User: The target is UPF0102 protein Pcatena_08320 from Parolsenella.

Target sequence: MEALDYRHKPVCELTPHEVGRLGEDIAASFLEMRGYEILDRNWRSSQGEADIVCRDGAEHVLVEVKSRALPPDYELAVYPEVAVDAEKLARYANMRLAYQARFEVPPSVRLDVIAVTLEEREERKAHVHYLRGISLQEVC

Starting binder: MRTIDIEIKNEGKSKRFIIKEEDDEGNIYIKEVVIPYSVLDKFELFYTIVLDPSGRERIIGASMRPRR

Folding the sequences together gives this model.
């Protein structure tokens, strides 16, 4: 696929779509290097989508990747908050059930979020915020 | 002393972090930290990765913050 030119661009020149693509590539590589088995990319169902589907041992994992790039003169003092509201968590729960329904013996399924922040001052860097196993959280 | 590489291995019920550090004189030190998933599940994990144009990626930082 010839959408790989973004890997050679300075971070400040990446379009939002290219940032998303690079962030997903980084997340997938990160998971593989940590022993996860990538099962699918851009998985879709009537209940929603997962950017990466992988396996962590016997457990299957649906992964959402959130990406951004910092401007060259911006100082990162705080990682972006990984905000997952109740509606999104409910959609994720439905996605989990839709995924399990494709199996005669459904596997255990976990939902993970990976936030990738790209920057390039001296070296191109990715700051990865990994939330392993998100659960429904209500304000009260 | 600075971290130049972190290797992460999944070991059943735990993760093993193999941390390579370099001092100002170029000496290399390796330490290992094993953290059970029961502990990791209570924390948010943060990583800093250097992206080599050749496709090599190195983790040079890892930290944890209690889940909110």

Model: None of these binders has been made or assayed, so structures and outcomes alike are predictions.

User: With the starting binder as the baseline, is p.Glu57Lys likely to strengthen binding?

Model: No, it is predicted to be neutral. Binder Glu57 hydrogen-bonds to target Ser29 and rests against Met33. Lysine instead lies against Ile26 and Ser29 on the same helix, apparently an even trade. The baseline stays.

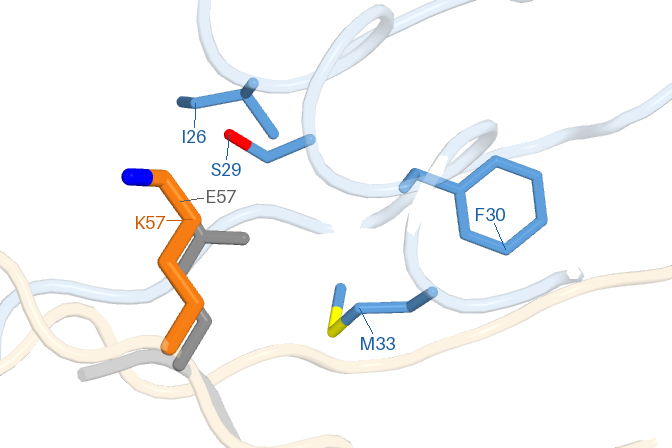
p.Glu57Lys (old side chain gray, new orange) with target Ile26, Ser29, Phe30 and Met33 (blue). Here and below, any dashes link polar atoms that lie close in one sampled model; a bond that most other predictions lack is treated as absent in the text.

User: What is the expected binding outcome of p.Asn10Ser?

Model: Probably unchanged binding, so it is not kept. Asparagine and serine on the binder's first strand both hydrogen-bond to the backbone of target Arg34.

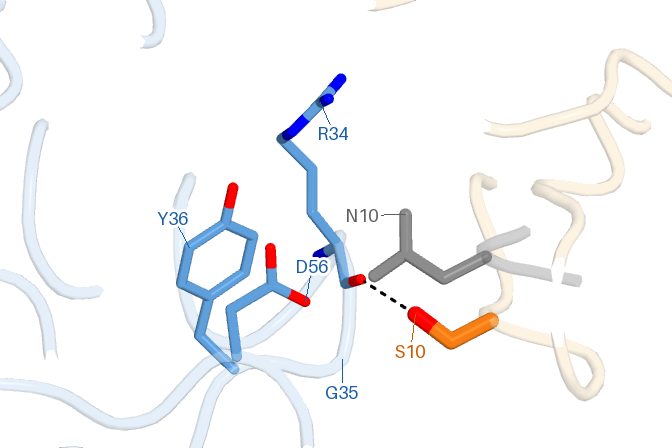
p.Asn10Ser with target Arg34, Gly35 and Asp56.

User: State whether p.Tyr47Arg with p.Glu57Lys is favourable or unfavourable for binding.

Model: Strongly unfavourable in the prediction, and the pair is dropped. Tyr47, on the binder's fourth strand, contacts target Phe30 and Val128 and pairs with the Val128 backbone. The variant cannot be placed reliably. Since p.Glu57Lys alone looks neutral, arginine's charge on this hydrophobic patch is the likelier cause.

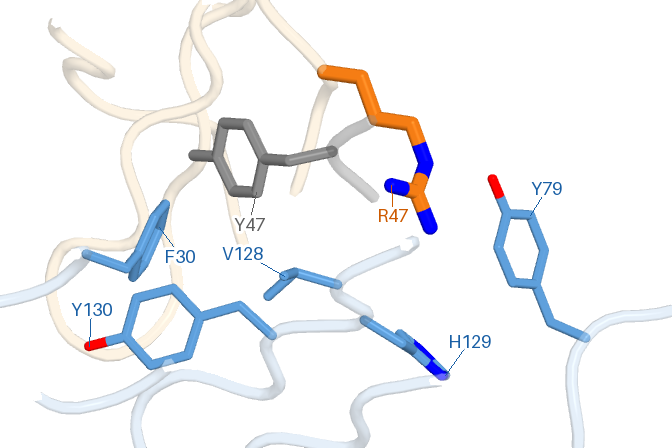
p.Tyr47Arg overlaid on the baseline's pose, with target Phe30, Val128 and Tyr130.

User: Is p.Arg68His likely to strengthen binding?

Model: No, the predicted effect is neutral, and the baseline stands. The binder's terminal arginine forms a salt bridge with target Glu81, while histidine makes no lasting contact. That bridge appears dispensable.

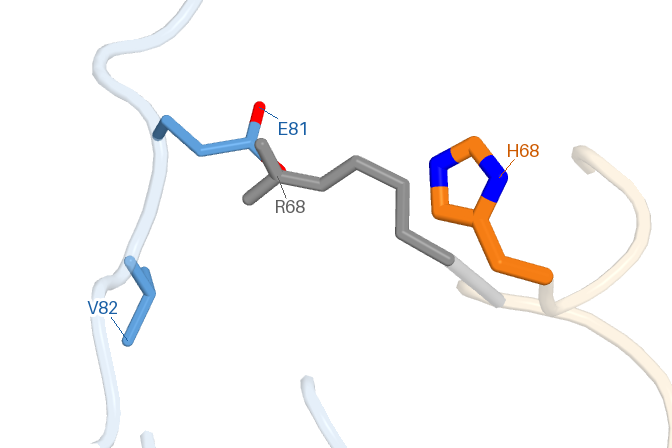
p.Arg68His with target Glu81 and Val82.

User: What outcome is expected for p.Phe46Gln?

Model: Probably diminished binding, so phenylalanine stays. On the binder's fourth strand it lies against target Tyr79 and His129. The variant's placement is uncertain, but a polar amide plausibly suits those rings less well.

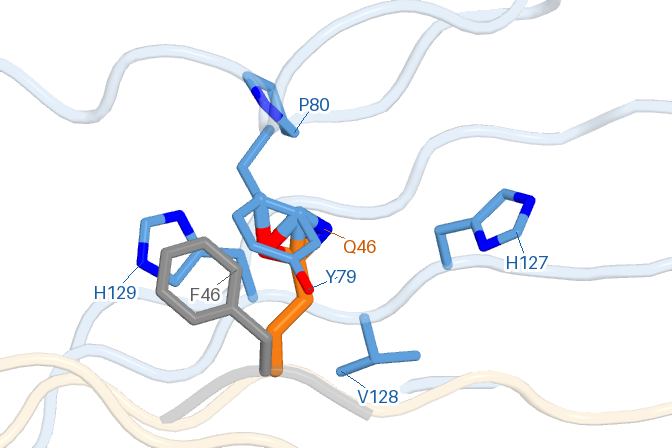
p.Phe46Gln with target Tyr79 and His129.

User: Is p.Glu57Met favourable or unfavourable?

Model: Favourable, as modelled, and it becomes the baseline. Methionine on the binder's fifth strand gives up the hydrogen bond to target Ser29 but nestles against Ser29, Phe30 and Met33. An uncharged, hydrophobic chain seems to suit this helix face better than glutamate or lysine, even though binder Ile8 and Leu51 lose touch with target Arg34 and Ala126, respectively.

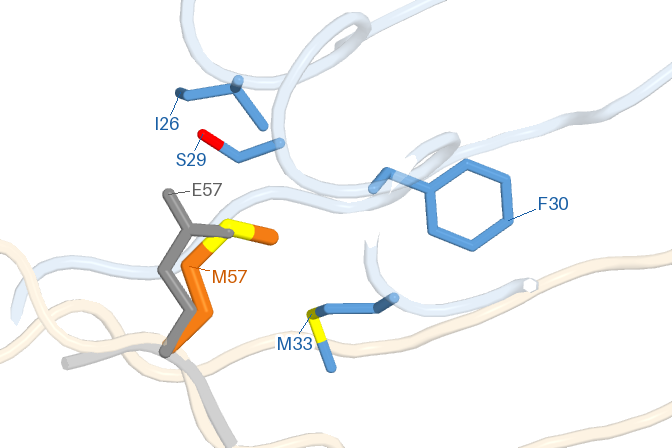
p.Glu57Met with target Ser29, Phe30 and Met33.

User: Is p.Tyr47Glu likely to strengthen binding?

Model: No, it is predicted to weaken it greatly and is discarded. In this baseline, binder Tyr47 hydrogen-bonds to target Arg34 as well as covering Phe30 and Val128. No dependable arrangement emerges with glutamate, suggesting that the patch accepts negative charge no better than positive.

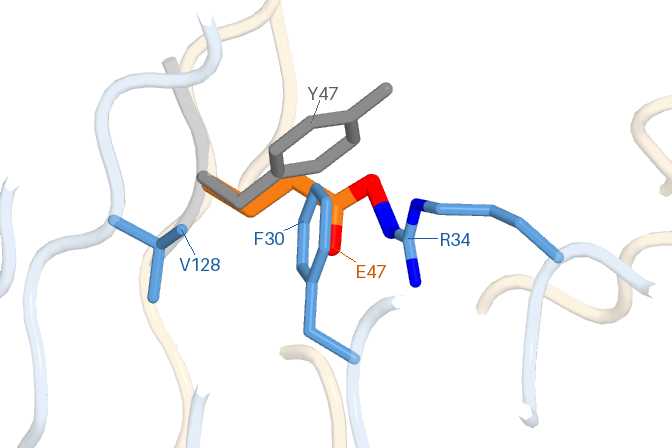
p.Tyr47Glu with target Phe30, Arg34 and Val128.

User: What is the expected outcome of p.Tyr47His?

Model: Probably weaker binding, so tyrosine remains. Histidine still touches target Phe30 and pairs with the Val128 backbone, but loses the Val128 packing and the Arg34 hydrogen bond. Binder Met57 also shifts from target Phe30 to Ile26. The smaller ring seems to fill the site only partly.

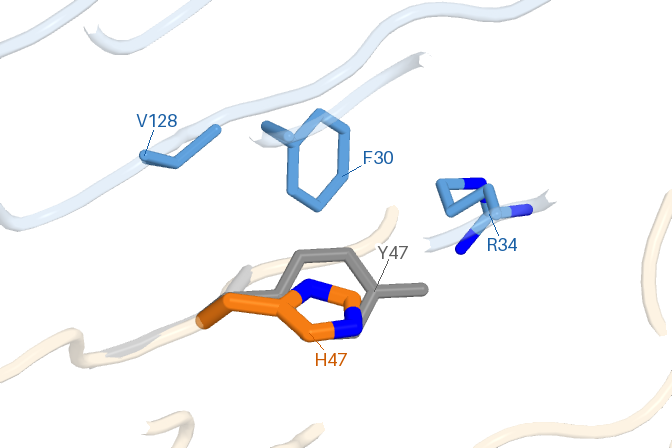
p.Tyr47His with target Phe30, Arg34 and Val128.

User: State whether p.Lys15Glu is favourable or unfavourable.

Model: Strongly favourable by prediction, making it the new baseline. Lys15, on the binder's second strand, puts a positive charge near target Arg34, whereas glutamate forms a salt bridge with it. Turning repulsion into attraction probably explains the gain. Binder Asn10 also gains a hydrogen bond to target Asp56, and binder Leu51 meets target Lys125 and Ala126, while binder Thr48 leaves target His127.

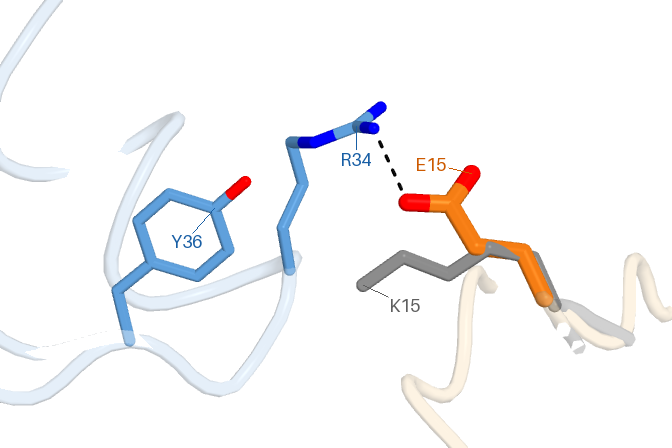
p.Lys15Glu with target Arg34 and Tyr36.

User: Is p.Tyr47Met with p.Arg67Leu likely to strengthen binding?

Model: No, much weaker binding is predicted, and neither is kept. Binder Met47 retains target Phe30 and the backbone pairing, but not the Val128 packing or Arg34 hydrogen bond. In the binder's tail, Arg67 touches target Leu131 and hydrogen-bonds to the Arg132 and Gly133 backbones; leucine holds none of these. Other contacts shift too, and the loss cannot be assigned to either mutation alone.

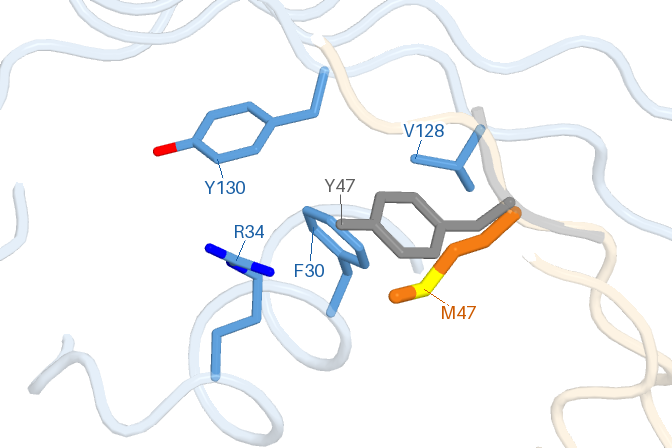
p.Tyr47Met with target Phe30, Arg34, Val128 and Tyr130.

User: What is expected from p.Val50Leu?

Model: Probably unchanged binding, leaving the baseline as it is. Either side chain on the binder's fourth strand rests against target Glu123 and Lys125. Binder Tyr47 gains contact with target Tyr130, while binder Leu51 loses target Lys125 and Ala126.

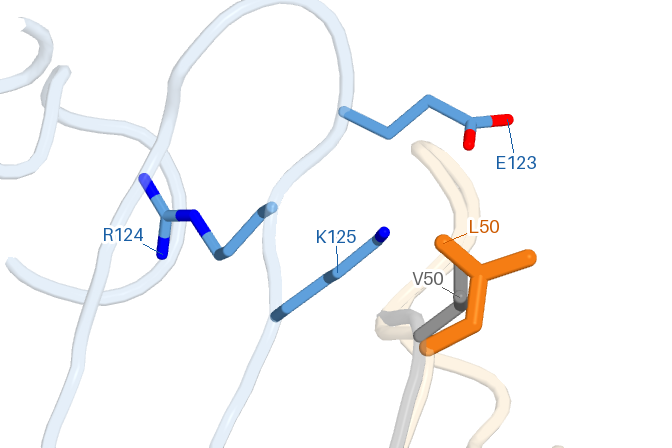
p.Val50Leu with target Glu123, Arg124 and Lys125.

User: Is p.Arg65Ile favourable or unfavourable?

Model: Neither; it looks neutral in the prediction and is not adopted. Arg65, on the binder's fifth strand, only grazes target His129, and isoleucine has no persistent contact, so little seems at stake.

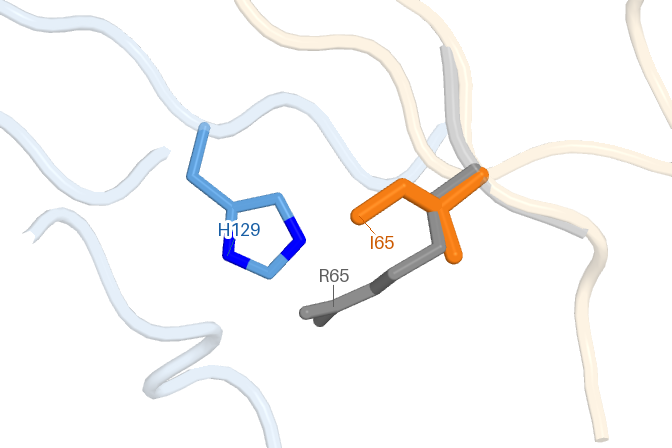
p.Arg65Ile with target His129.

User: Is p.Phe17Tyr with p.Tyr37Lys likely to strengthen binding?

Model: Yes, that is the prediction, and both join the baseline. On the binder's helix, Lys37 keeps tyrosine's contact with target Arg132, adds a backbone hydrogen bond to it, and forms a salt bridge with target Asp56. These may outweigh the nearby positive charge of Arg132. On the binder's second strand, Tyr17 brushes target Arg34, where phenylalanine has no stable contact. Neither mutation appears alone, so their shares are unknown.

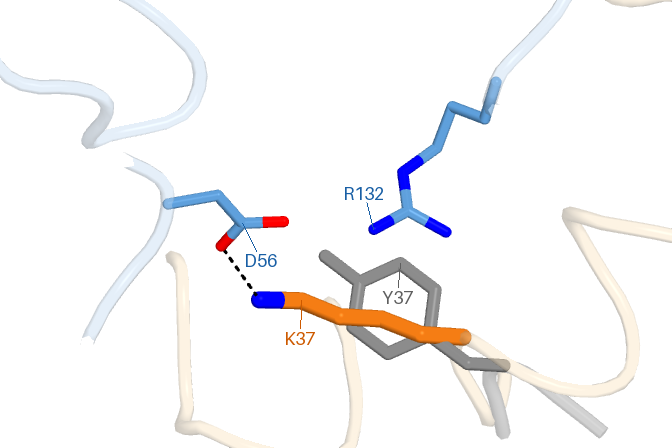
p.Tyr37Lys with target Asp56 and Arg132.

User: What is the expected outcome of p.Asn10Ser with p.Phe46Met?

Model: Probably unchanged binding, so the baseline holds. Binder Asn10 now only skims target Arg34, Gly35 and Asp56, and serine skims just Arg34. Binder Met46 keeps target His129 but loses Tyr79, while binder Glu44 picks up target Val82. Given the glutamine result, position 46 may need hydrophobic character more than a ring.

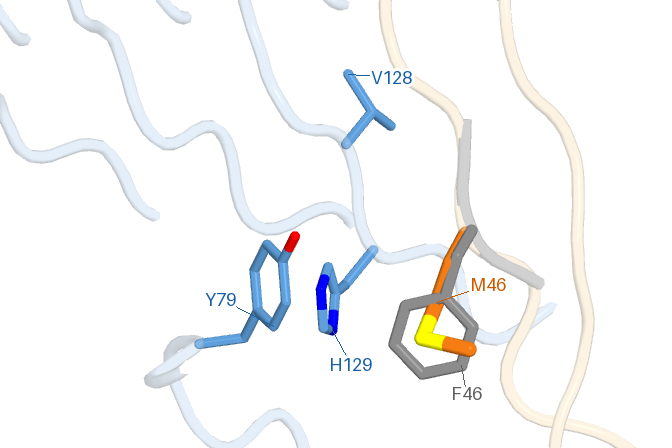
p.Phe46Met with target Tyr79 and His129.

User: State whether p.Ile8Ala is favourable or unfavourable.

Model: It is computed to be strongly unfavourable and is dropped. Both residues make only glancing contact with target Met33 and Arg34, which does not explain so large a loss. Binder Leu51 loses target Lys125 and Ala126, and binder Met57 loses target Ile26, so this first-strand isoleucine may support the binder's shape.

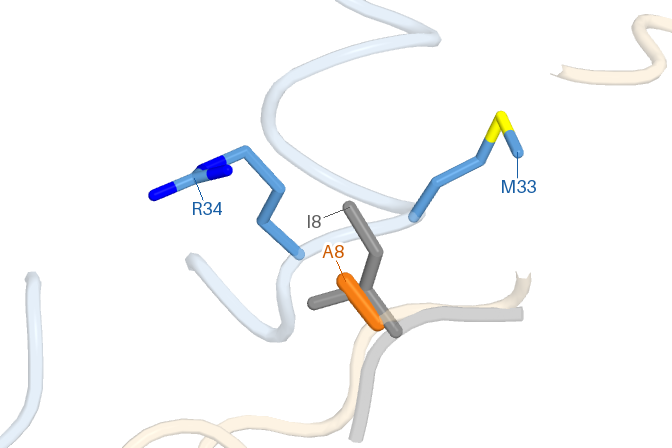
p.Ile8Ala with target Met33 and Arg34.

User: Is p.Leu45Phe with p.Ile49Leu likely to strengthen binding?

Model: No, the pair is predicted to weaken it and is not kept. Both positions on the binder's fourth strand retain their backbone pairing. Phe45 loses leucine's packing against target Tyr130 and Arg132, while binder Leu49 gains target Val128. Binder Leu40 replaces Lys37 against target Arg132, and binder Leu51 and Met57 lose target Ala126 and Phe30, respectively. Either mutation could be disturbing the fit.

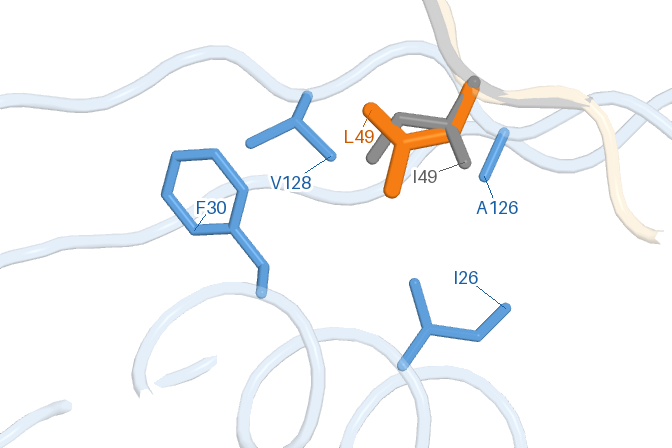
p.Ile49Leu with target Ile26, Phe30, Ala126 and Val128.

User: Which design ranks best overall, and what does this target want?

Model: The best carries p.Lys15Glu, p.Phe17Tyr, p.Tyr37Lys and p.Glu57Met. It is predicted to bind far better than the starting binder, with a confidently modelled interface.

Its sequence: MRTIDIEIKNEGKSERYIIKEEDDEGNIYIKEVVIPKSVLDKFELFYTIVLDPSGRMRIIGASMRPRR

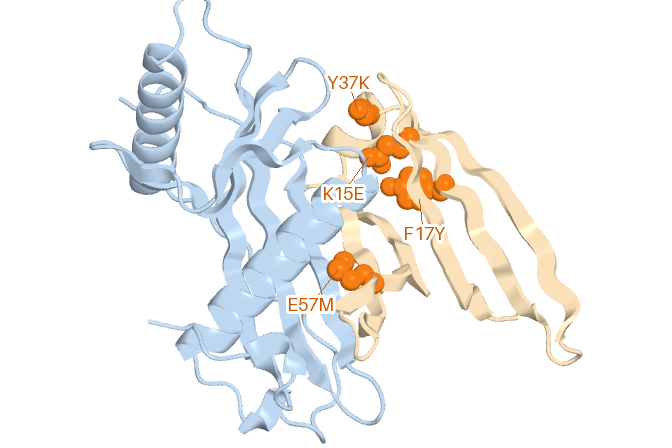
The whole complex, with the target pale blue, the binder pale orange and side chains that differ from the start as orange spheres.

The predictions favour a binder strand whose backbone at positions 45, 47, 49 and 51 pairs with target Tyr130, Val128, Ala126 and Arg124. Along it, they prefer tyrosine at 47 over target Phe30 and Val128, a hydrophobic residue at 46, and Leu45 with Ile49. Binder Leu51 and Met57 add hydrophobic cover to the target's helix.

Around this core they favour complementary charges: binder Glu15 opposite target Arg34, and binder Lys37, assessed only with Tyr17, opposite target Asp56. Binder Asp41 also bridges to target Arg132, whose backbone bonds to binder Arg67.

They argue against charged or smaller residues at binder position 47, glutamine at 46, lysine at 15 and trimming Ile8 to alanine. The mutations tried at 10, 50, 65 and 68 make little predicted difference.